# Supplementary Note: Serial Substitutions in a 67-Residue Minibinder Directed at TsaE

The target was tRNA threonylcarbamoyladenosine biosynthesis protein TsaE, from Cyanophyceae.

Target sequence: MTSSLWLPNLQATQALGVTLGETLSPGTVILLTGDLGSGKTTLIQSLGQGLGITDVIVSPTFTLIQEYPEGRVPLYHFDLYRLTPPEVAELHPELYWQGTEIPLGIVAIEWPEQLSQWPSDYLQLRLSHRDNGRQLDWHHQGKGNIPPPLLSL

Starting binder sequence: RRRRVVMYPPGLPEDPNGRPLIVVARPRPDAPDADPDDFRPADYDFAGPPLPSLSDVAEARRRLRRQ

Predicted complex (target, then binder):
Amino acid sequence: MTSSLWLPNLQATQALGVTLGETLSPGTVILLTGDLGSGKTTLIQSLGQGLGITDVIVSPTFTLIQEYPEGRVPLYHFDLYRLTPPEVAELHPELYWQGTEIPLGIVAIEWPEQLSQWPSDYLQLRLSHRDNGRQLDWHHQGKGNIPPPLLSL
Amino acid sequence: RRRRVVMYPPGLPEDPNGRPLIVVARPRPDAPDADPDDFRPADYDFAGPPLPSLSDVAEARRRLRRQ
């Protein structure tokens, strides 16, 4: 099911991110889409804040995966912009949500269209410009009981 | 507490065929916060030599995680 939320300003985007960080269960996969400047990095920074991460959360153009072991549960941040789907498959991103070798945490994936295989359970967030703020379109897929605040609102 | 980074670093040595190499690293604790557009090798502790393929990254991440 697709639903929408209005984010009138930066503070609204930040408040959403913090709430998600405080409430999302380990094993959650967030697929984050939106144009350049749509607020994706702000949302991830606020997600980290809600997790209690004090390390610097940045998205340099040269990074592919950043693992933040600090906080309530780990944060695994992927930026797949520079990779093709076959290259992404070689990274074995599924290890981050299978719960076997890598401790479960929150996976946040920018440019998820480069994934060759999407997880069976995911929260897709699409940020876009609208008027003086942002629109968030979200979709939850899978059997998991992942009650992000947006899905229960 | 240090984040682990898998990256495609600009300006590092390429293999003899010009293919880009992948590194696994942690930011050094005394390095300043990185400029998101400026890679400086001196700011990182590397897990080992640059990797020729992305498929080698999982093992390199396991080694870095144990540290």

All structures and binding effects reported here were inferred by computation; none was observed in an experiment.

## 1. R4K + D37A + R61K

Three substitutions were made in the starting design, which served as the first baseline. Binder R4, on strand 1, paired with target E67 through backbone hydrogen bonds and a salt bridge. D37, in a loop, made slight contact with target T61. R61, on helix 1, hydrogen-bonded to target Y96 and lay against it. Binding to the target was assessed for the R4K + D37A + R61K variant, which was predicted to bind less strongly than the baseline. No dependable placement was obtained, so the new contacts are unknown. Both lysines keep the positive charge, and the contacts do not explain the loss.

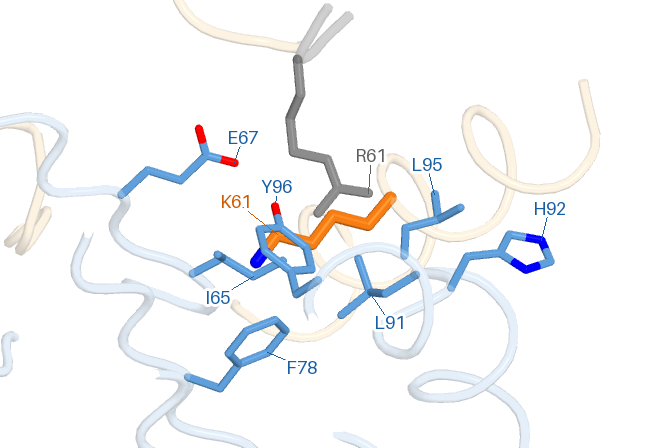
Close-up of R61K laid onto the earlier design's pose, with the old side chain in gray, the new one in orange and target residues I65, E67, F78, L91, H92, L95 and Y96 in blue. In every panel, a dashed line is a polar contact in that particular model; some don't hold up in repeat predictions, and the text doesn't count them.

## 2. V5L + D38W + L54Y

The baseline was still the starting design. V5, on strand 1, contacted target T63 and Q66; D38, in a loop, only grazed target F62; and L54, on helix 1, nestled against target E87, E90 and L91. V5L + D38W + L54Y was evaluated for its effect on binding to the target, and the computed call was unfavorable. The variant could not be placed reliably. One possible reason is that tyrosine brought a polar hydroxyl to a position where leucine had offered only hydrocarbon, though the other two substitutions may have contributed.

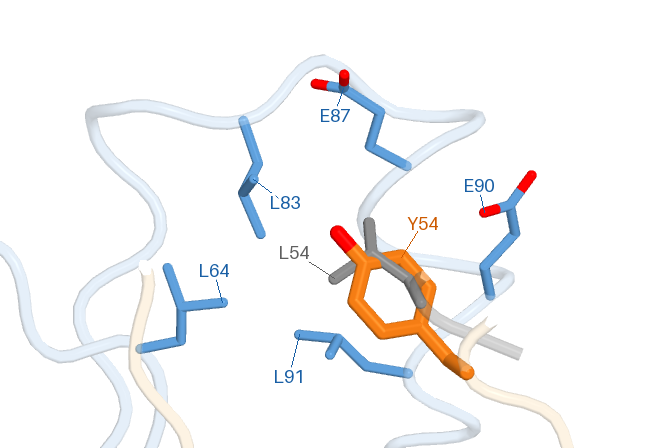
Close-up of L54Y with target residues L64, L83, E87, E90 and L91.

## 3. Y8H + D35E + R62L

The starting design again supplied the baseline. Y8, in a loop, formed backbone hydrogen bonds with target F62, and its side chain rested on L64 and R82. D35, also in a loop, had marginal contact with F62. R62, on helix 1, formed a salt bridge with target E101. The Y8H + D35E + R62L variant was evaluated next, and the resulting binder was predicted to be looser than the baseline. Its contacts could not be resolved. R62L removed the positive charge facing E101, which may have been part of the cost.

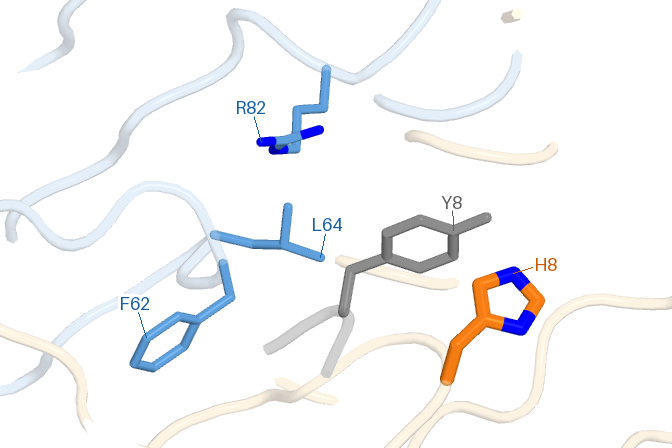
Close-up of Y8H laid onto the earlier design's pose, with target residues F62, L64 and R82.

## 4. R1H + V6A + V57W

In the unchanged baseline, R1 lay at the edge of target D55, P69 and E70. V6, on strand 1, shared backbone hydrogen bonds with target L64 and I65 and covered I65 with its side chain. V57, on helix 1, touched target L91 only lightly. When binding to the target was assessed for the R1H + V6A + V57W variant, it was predicted to be weaker than that of the baseline. No trustworthy pose emerged. Alanine is smaller than valine and would probably cover less of I65, but the substitutions were not separated.

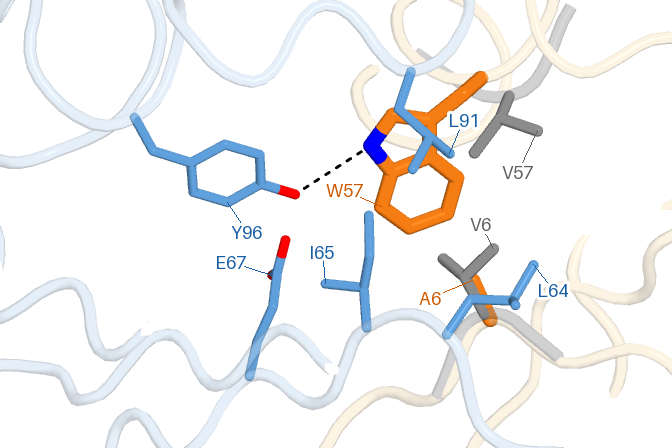
Close-up of V6A and V57W with target residues L64, I65, E67, L91 and Y96.

## 5. R3P + A34P + R62K

Loop residue R3 was richly connected in the baseline: a backbone hydrogen bond and a salt bridge to target D55, side-chain hydrogen bonds to Q66 and the backbone of V56, and contact with Y68. A34, in another loop, had no steady target contact, and R62 held its salt bridge with E101. R3P + A34P + R62K was evaluated for its effect on binding to the target, and the predicted call was favorable. This design became the baseline.

P3 kept contact with D55 and Y68, P34 gained V58, and K62 retained only a weak contact with E101. The neighboring R2 formed a new salt bridge with D55, which may have compensated for the loss of R3. The gain cannot be assigned to any single substitution.

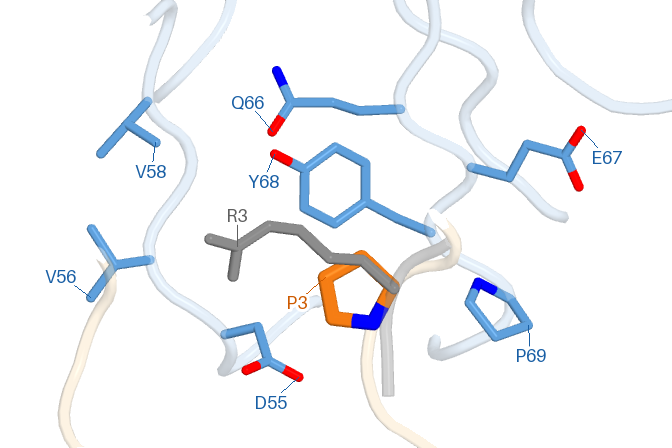
Close-up of R3P with target residues D55, V56, V58, Q66, E67, Y68 and P69.

## 6. P34A + L54A + R61L

In the new baseline, P34 contacted target V58 and L54 contacted E87 and L91. R61 formed a salt bridge with E67 while keeping its hydrogen bond to Y96. With P34A + L54A + R61L in place, the resulting binder was predicted to be much looser than the baseline. The model did not settle on a usable placement. Alanine at 54 is much smaller than leucine and probably left the contact with L91 poorly filled.

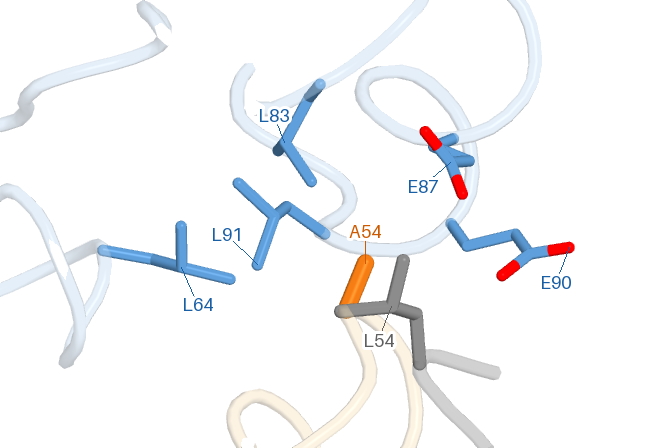
Close-up of L54A with target residues L64, L83, E87, E90 and L91.

## 7. P3E + V6I + F39M

The baseline remained the design from section 5. P3 touched target D55 and Y68; V6 paired with L64 and I65 through its backbone and covered both with its side chain; and F39, in a loop, lay on target F62. Binding to the target was assessed for the P3E + V6I + F39M variant, which was predicted to bind far less strongly than the baseline. The new contacts could not be determined. P3E placed a negative charge beside acidic D55, where repulsion is likely.

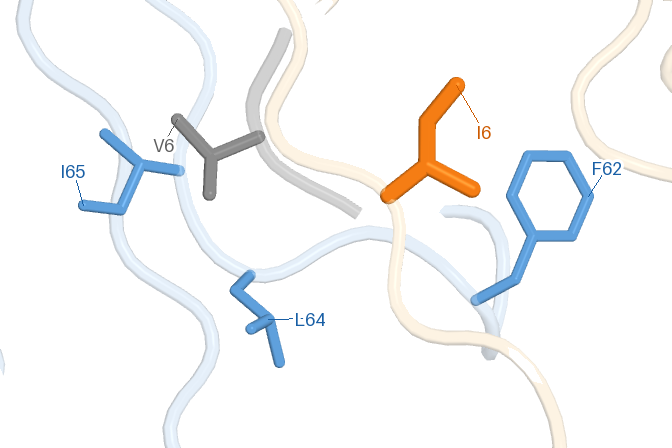
Close-up of V6I laid onto the earlier design's pose, with target residues F62, L64 and I65.

## 8. L54Q + A58Y + K62D

All three positions are on helix 1 of the same baseline. L54 contacted target E87 and L91, A58 had no steady partner, and K62 made a faint contact with E101. L54Q + A58Y + K62D was evaluated for its effect on binding to the target, and the predicted call was strongly unfavorable. No pose could be relied upon. K62D replaced a positive charge with a negative one near acidic E101, a plausible source of repulsion. The polar L54Q and the bulky A58Y remain confounded with it.

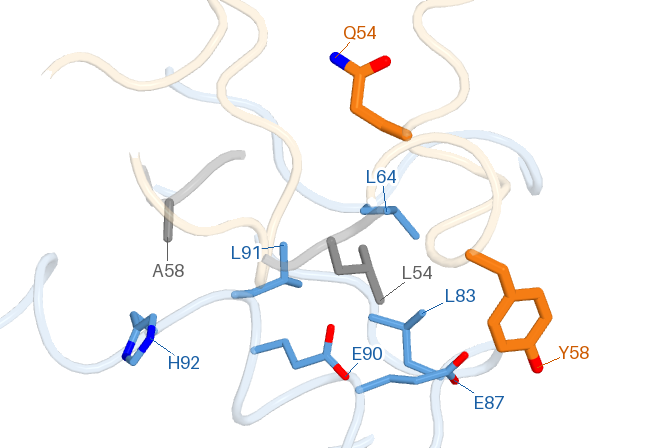
Close-up of L54Q and A58Y laid onto the earlier design's pose, with target residues L64, L83, E87, E90, L91 and H92.

## 9. R4P + R61A + Q67R

R4 and R61 both formed salt bridges with target E67 in the baseline; R4 also paired with it through the backbone, and R61 reached Y96. Q67, at the binder's C-terminal end, had no steady target contact. The R4P + R61A + Q67R variant was evaluated, and the resulting binder was predicted to be much looser than the baseline. Its placement was too uncertain to interpret. Proline is poorly suited to strand pairing and also removed the charge of R4, so R4P probably contributed.

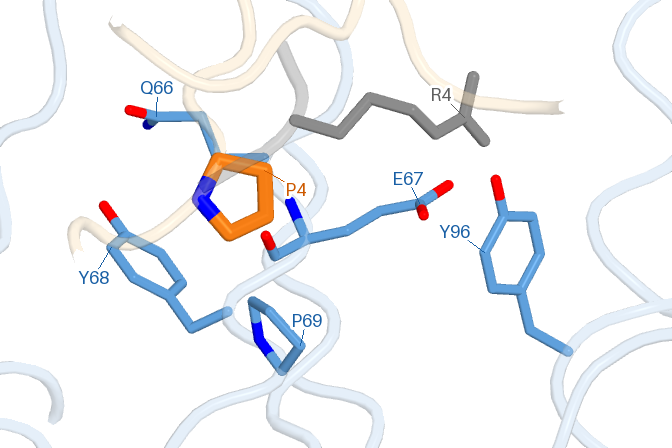
Close-up of R4P laid onto the earlier design's pose, with target residues Q66, E67, Y68, P69 and Y96.

## 10. V6T + M7F + L54V

In the baseline, V6 covered target L64 and I65, its strand neighbor M7 contacted F62 and T63, and L54 contacted E87 and L91. Binding to the target was assessed for the V6T + M7F + L54V variant, and it was predicted to be far weaker than that of the baseline. A dependable structure was not obtained. V6T set a polar hydroxyl against two greasy residues, which may have weakened that contact; L54V also shortened a side chain.

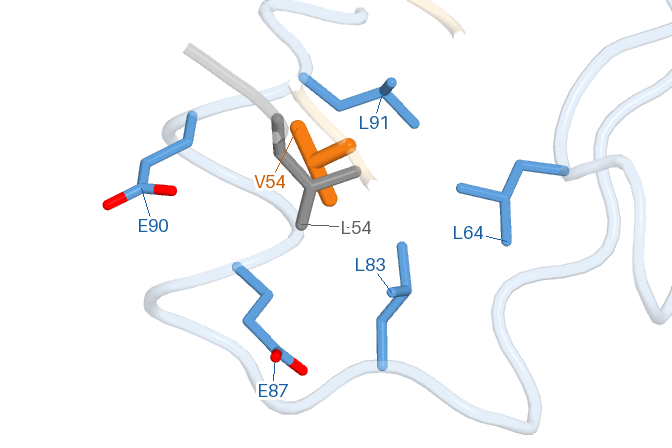
Close-up of L54V with target residues L64, L83, E87, E90 and L91.

## 11. R2M + V6L + P10W

In the baseline, R2 formed a salt bridge with target D55, V6 lined L64 and I65, and P10, in a loop, contacted F62. R2M + V6L + P10W was evaluated for its effect on binding to the target, and the modelled call was strongly unfavorable. The interface of the variant could not be defined. Methionine cannot replace the charge pairing of R2 with D55, a likely but unisolated cost.

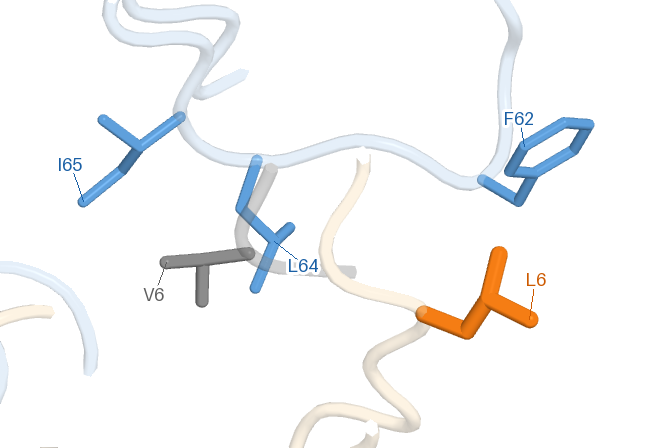
Close-up of V6L laid onto the earlier design's pose, with target residues F62, L64 and I65.

## 12. R2N + R4Q + M7F

The baseline contacts at stake were the salt bridges of R2 with target D55 and of R4 with E67, together with the contact of M7 with F62 and T63. With R2N + R4Q + M7F introduced, the resulting binder was predicted to be much looser than the baseline. No firm placement was found. Two positive charges facing acidic target residues were removed at once, which probably weakened the attraction on this side.

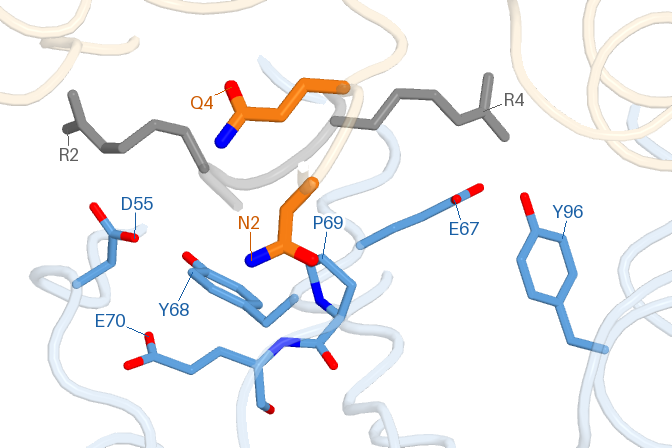
Close-up of R4Q and R2N laid onto the earlier design's pose, with target residues D55, E67, Y68, P69, E70 and Y96.

## 13. V6L + A58I + R61Y

V6 covered target L64 and I65 in the baseline, A58 lacked a steady contact, and R61 bridged to E67 and Y96. Binding to the target was assessed for the V6L + A58I + R61Y variant, which was predicted to bind far less strongly than the baseline. Its contacts were left unresolved. Leucine lacks the branching next to the backbone that makes valine comfortable in strands, so V6L may have contributed.

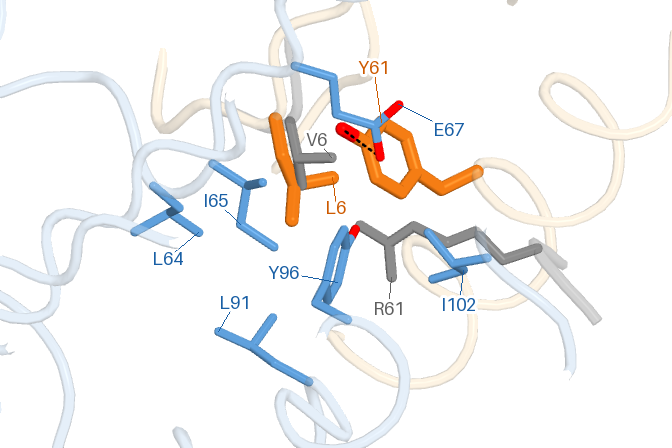
Close-up of V6L and R61Y with target residues L64, I65, E67, L91, Y96 and I102.

## 14. R1Y + F39L + K62G

In the baseline, R1 lay against target P69, F39 against F62, and K62 weakly against E101. R1Y + F39L + K62G was evaluated for its effect on binding to the target, and the predicted call was strongly unfavorable. The model offered no secure pose. F39L gave up an aromatic ring opposite aromatic F62, which may have cost some affinity.

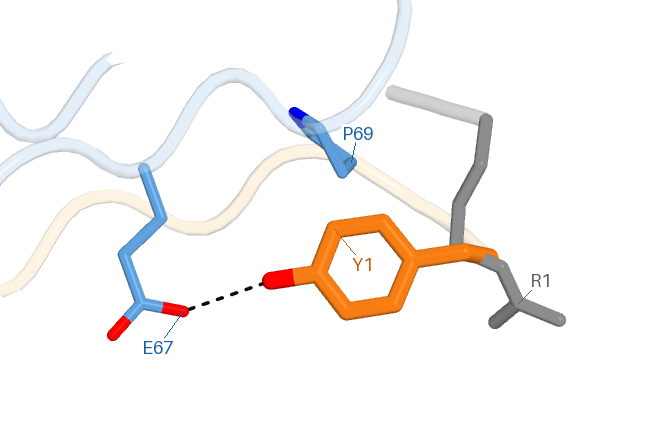
Close-up of R1Y with target residues E67 and P69.

## 15. V6I + Y8I + D33P

V6 lined target L64 and I65 in the baseline. Y8 bonded to F62 through the backbone and lay on L64, R82 and L83, while loop residue D33 contacted V56. The V6I + Y8I + D33P variant was evaluated, and the resulting binder was predicted to be looser than the baseline.

This time the pose was clear. I6 and I8 kept their backbone hydrogen bonds, although I6 no longer lay on L64 and I8 no longer reached L83; P33 stayed on V56. R19 gained a salt bridge with E90, but the salt bridges of R2 with D55 and R61 with E67 disappeared. Those losses may have outweighed the gain.

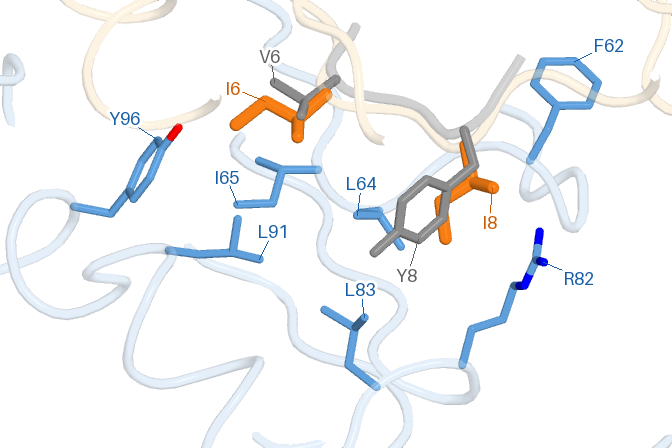
Close-up of V6I and Y8I with target residues F62, L64, I65, R82, L83, L91 and Y96.

## 16. R4M + R61D + K62M

The design from section 5 was still the baseline. R4 and R61 formed salt bridges with target E67, R61 also held Y96, and K62 had its weak contact with E101. Binding to the target was assessed for the R4M + R61D + K62M variant, and it was predicted to be far weaker than that of the baseline. No reliable contacts could be assigned. R61D probably exchanged attraction to E67 for repulsion, while the other two substitutions removed positive charges.

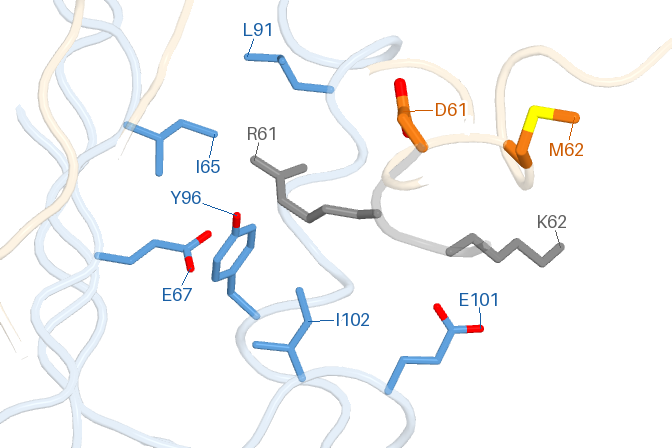
Close-up of R61D and K62M laid onto the earlier design's pose, with target residues I65, E67, L91, Y96, E101 and I102.

## 17. V6I + R61L + K62R

In the same baseline, V6 paired with target L64 and I65 and covered them, R61 reached E67 and Y96, and K62 only skimmed E101. V6I + R61L + K62R was evaluated for its effect on binding to the target, and the predicted call was strongly favorable. This design replaced the baseline.

I6 retained every contact of V6, L61 kept only a slight touch on Y96, and R62 formed a salt bridge with E101. Elsewhere, the S55 backbone bonded to E90 and R65 reached I102. The restored charge pairing at E101 may have helped, but the three substitutions were not tested apart.

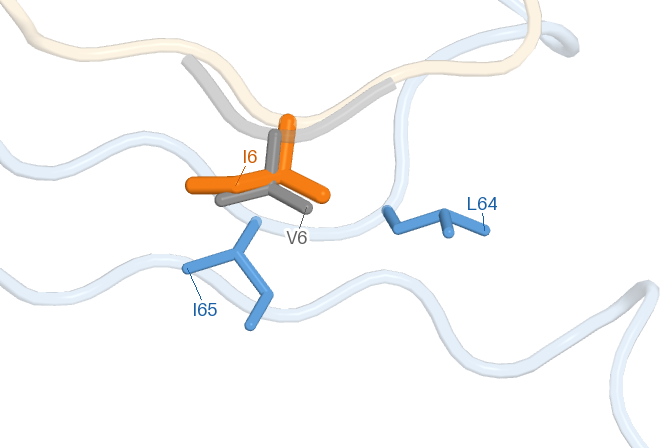
Close-up of V6I with target residues L64 and I65.

## 18. Y8I + D15A + S53T

In the updated baseline, Y8 bonded to target F62 through the backbone and lay on L64, R82 and L83. Loop residues D15 and S53 had no steady target contact. With Y8I + D15A + S53T introduced, the resulting binder was predicted to be tighter than the baseline, and it was carried forward.

I8 kept its backbone bonds and its contacts with L64 and R82. A15 remained without a partner, and T53 came lightly against E90. L54 now contacted L83, and R19 formed a salt bridge with E87, which may account for part of the gain.

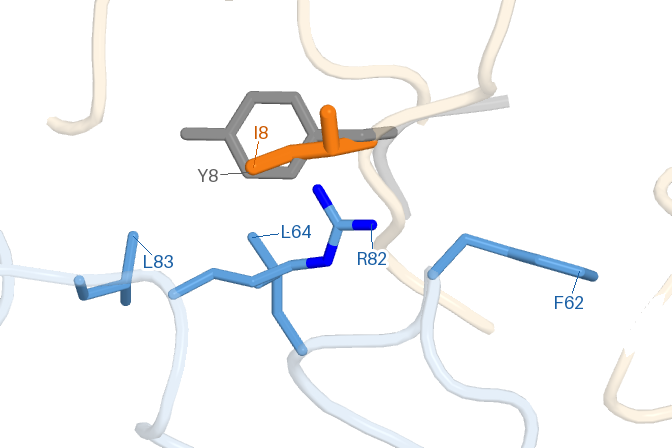
Close-up of Y8I with target residues F62, L64, R82 and L83.

## 19. D35P + D38T + L54F

In the latest baseline, D35 and D38 each made marginal contact with target F62, while L54 lay among L83, E87, E90 and L91. Binding to the target was assessed for the D35P + D38T + L54F variant, which was predicted to bind about as strongly as the baseline; the baseline was kept.

P35 lost its slight contact and T38 kept its own. F54 held all the leucine's contacts and added L64, and D37 gained hydrogen bonds to T61. These additions brought no predicted benefit, and the contacts do not show why. Phenylalanine, large and nonpolar like leucine, at least appeared tolerable.

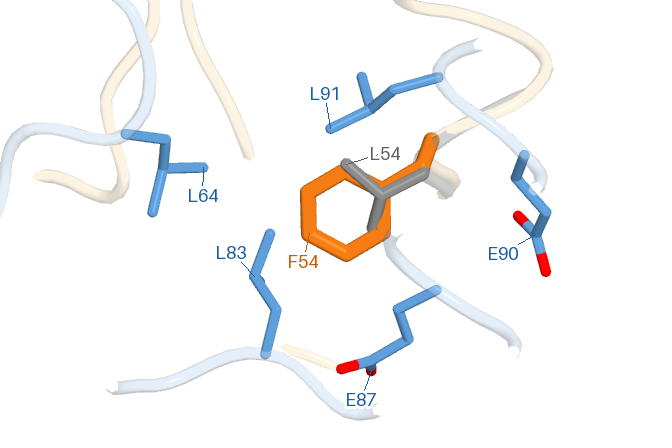
Close-up of L54F with target residues L64, L83, E87, E90 and L91.

## Final design

The best design overall was the one from section 18, predicted to bind far more strongly than the starting design. It carried R3P, V6I, Y8I, D15A, A34P, S53T and R61L; position 62 had returned to arginine.

Final binder sequence: RRPRVIMIPPGLPEAPNGRPLIVVARPRPDAPDPDPDDFRPADYDFAGPPLPTLSDVAEALRRLRRQ

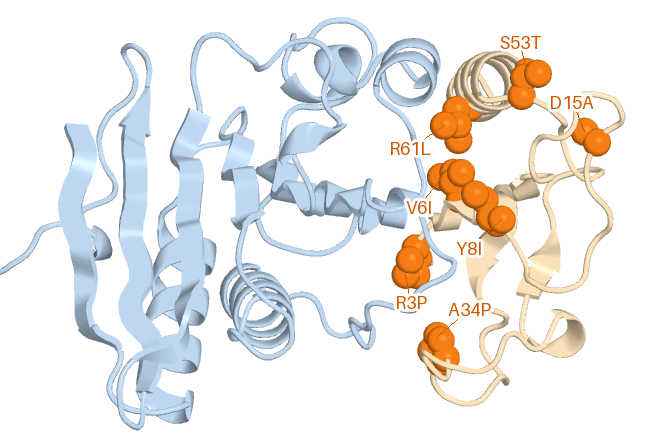
The whole final complex, with the target in pale blue, the binder in pale orange and the side chains that differ from the start shown as orange spheres.

## What this target wants from a binder

The predictions favor a binder strand, residues 4 to 8, laid along target residues F62 to E67. Position 4 calls for arginine facing E67: lysine, glutamine, methionine and proline all appeared in weaker designs, though never alone. Position 6 suits a branched, nonpolar side chain. Isoleucine was part of the largest gain but also of two losing combinations, whereas alanine, threonine and leucine appeared only in losing ones. Position 8 tolerates isoleucine, since its backbone bonds to F62 persist.

On helix 1, position 54 needs a large nonpolar side chain against L83 and L91. Leucine served well and phenylalanine was neutral in combination; alanine, valine, glutamine and tyrosine all accompanied losses. Position 62 favors a positive charge near E101, with arginine forming the clearer salt bridge. Position 61 does not require its original arginine, since leucine appeared in the strongest gain, although leucine also featured in one poor combination.

In the loops, proline at 3 and 34 is favored, and an aromatic residue at 39 appears suited to F62. The main things to avoid are acidic side chains near D55, E67 and E101, and small or polar replacements at positions 6 and 54. Because substitutions were always grouped, these remain predicted preferences, not isolated effects.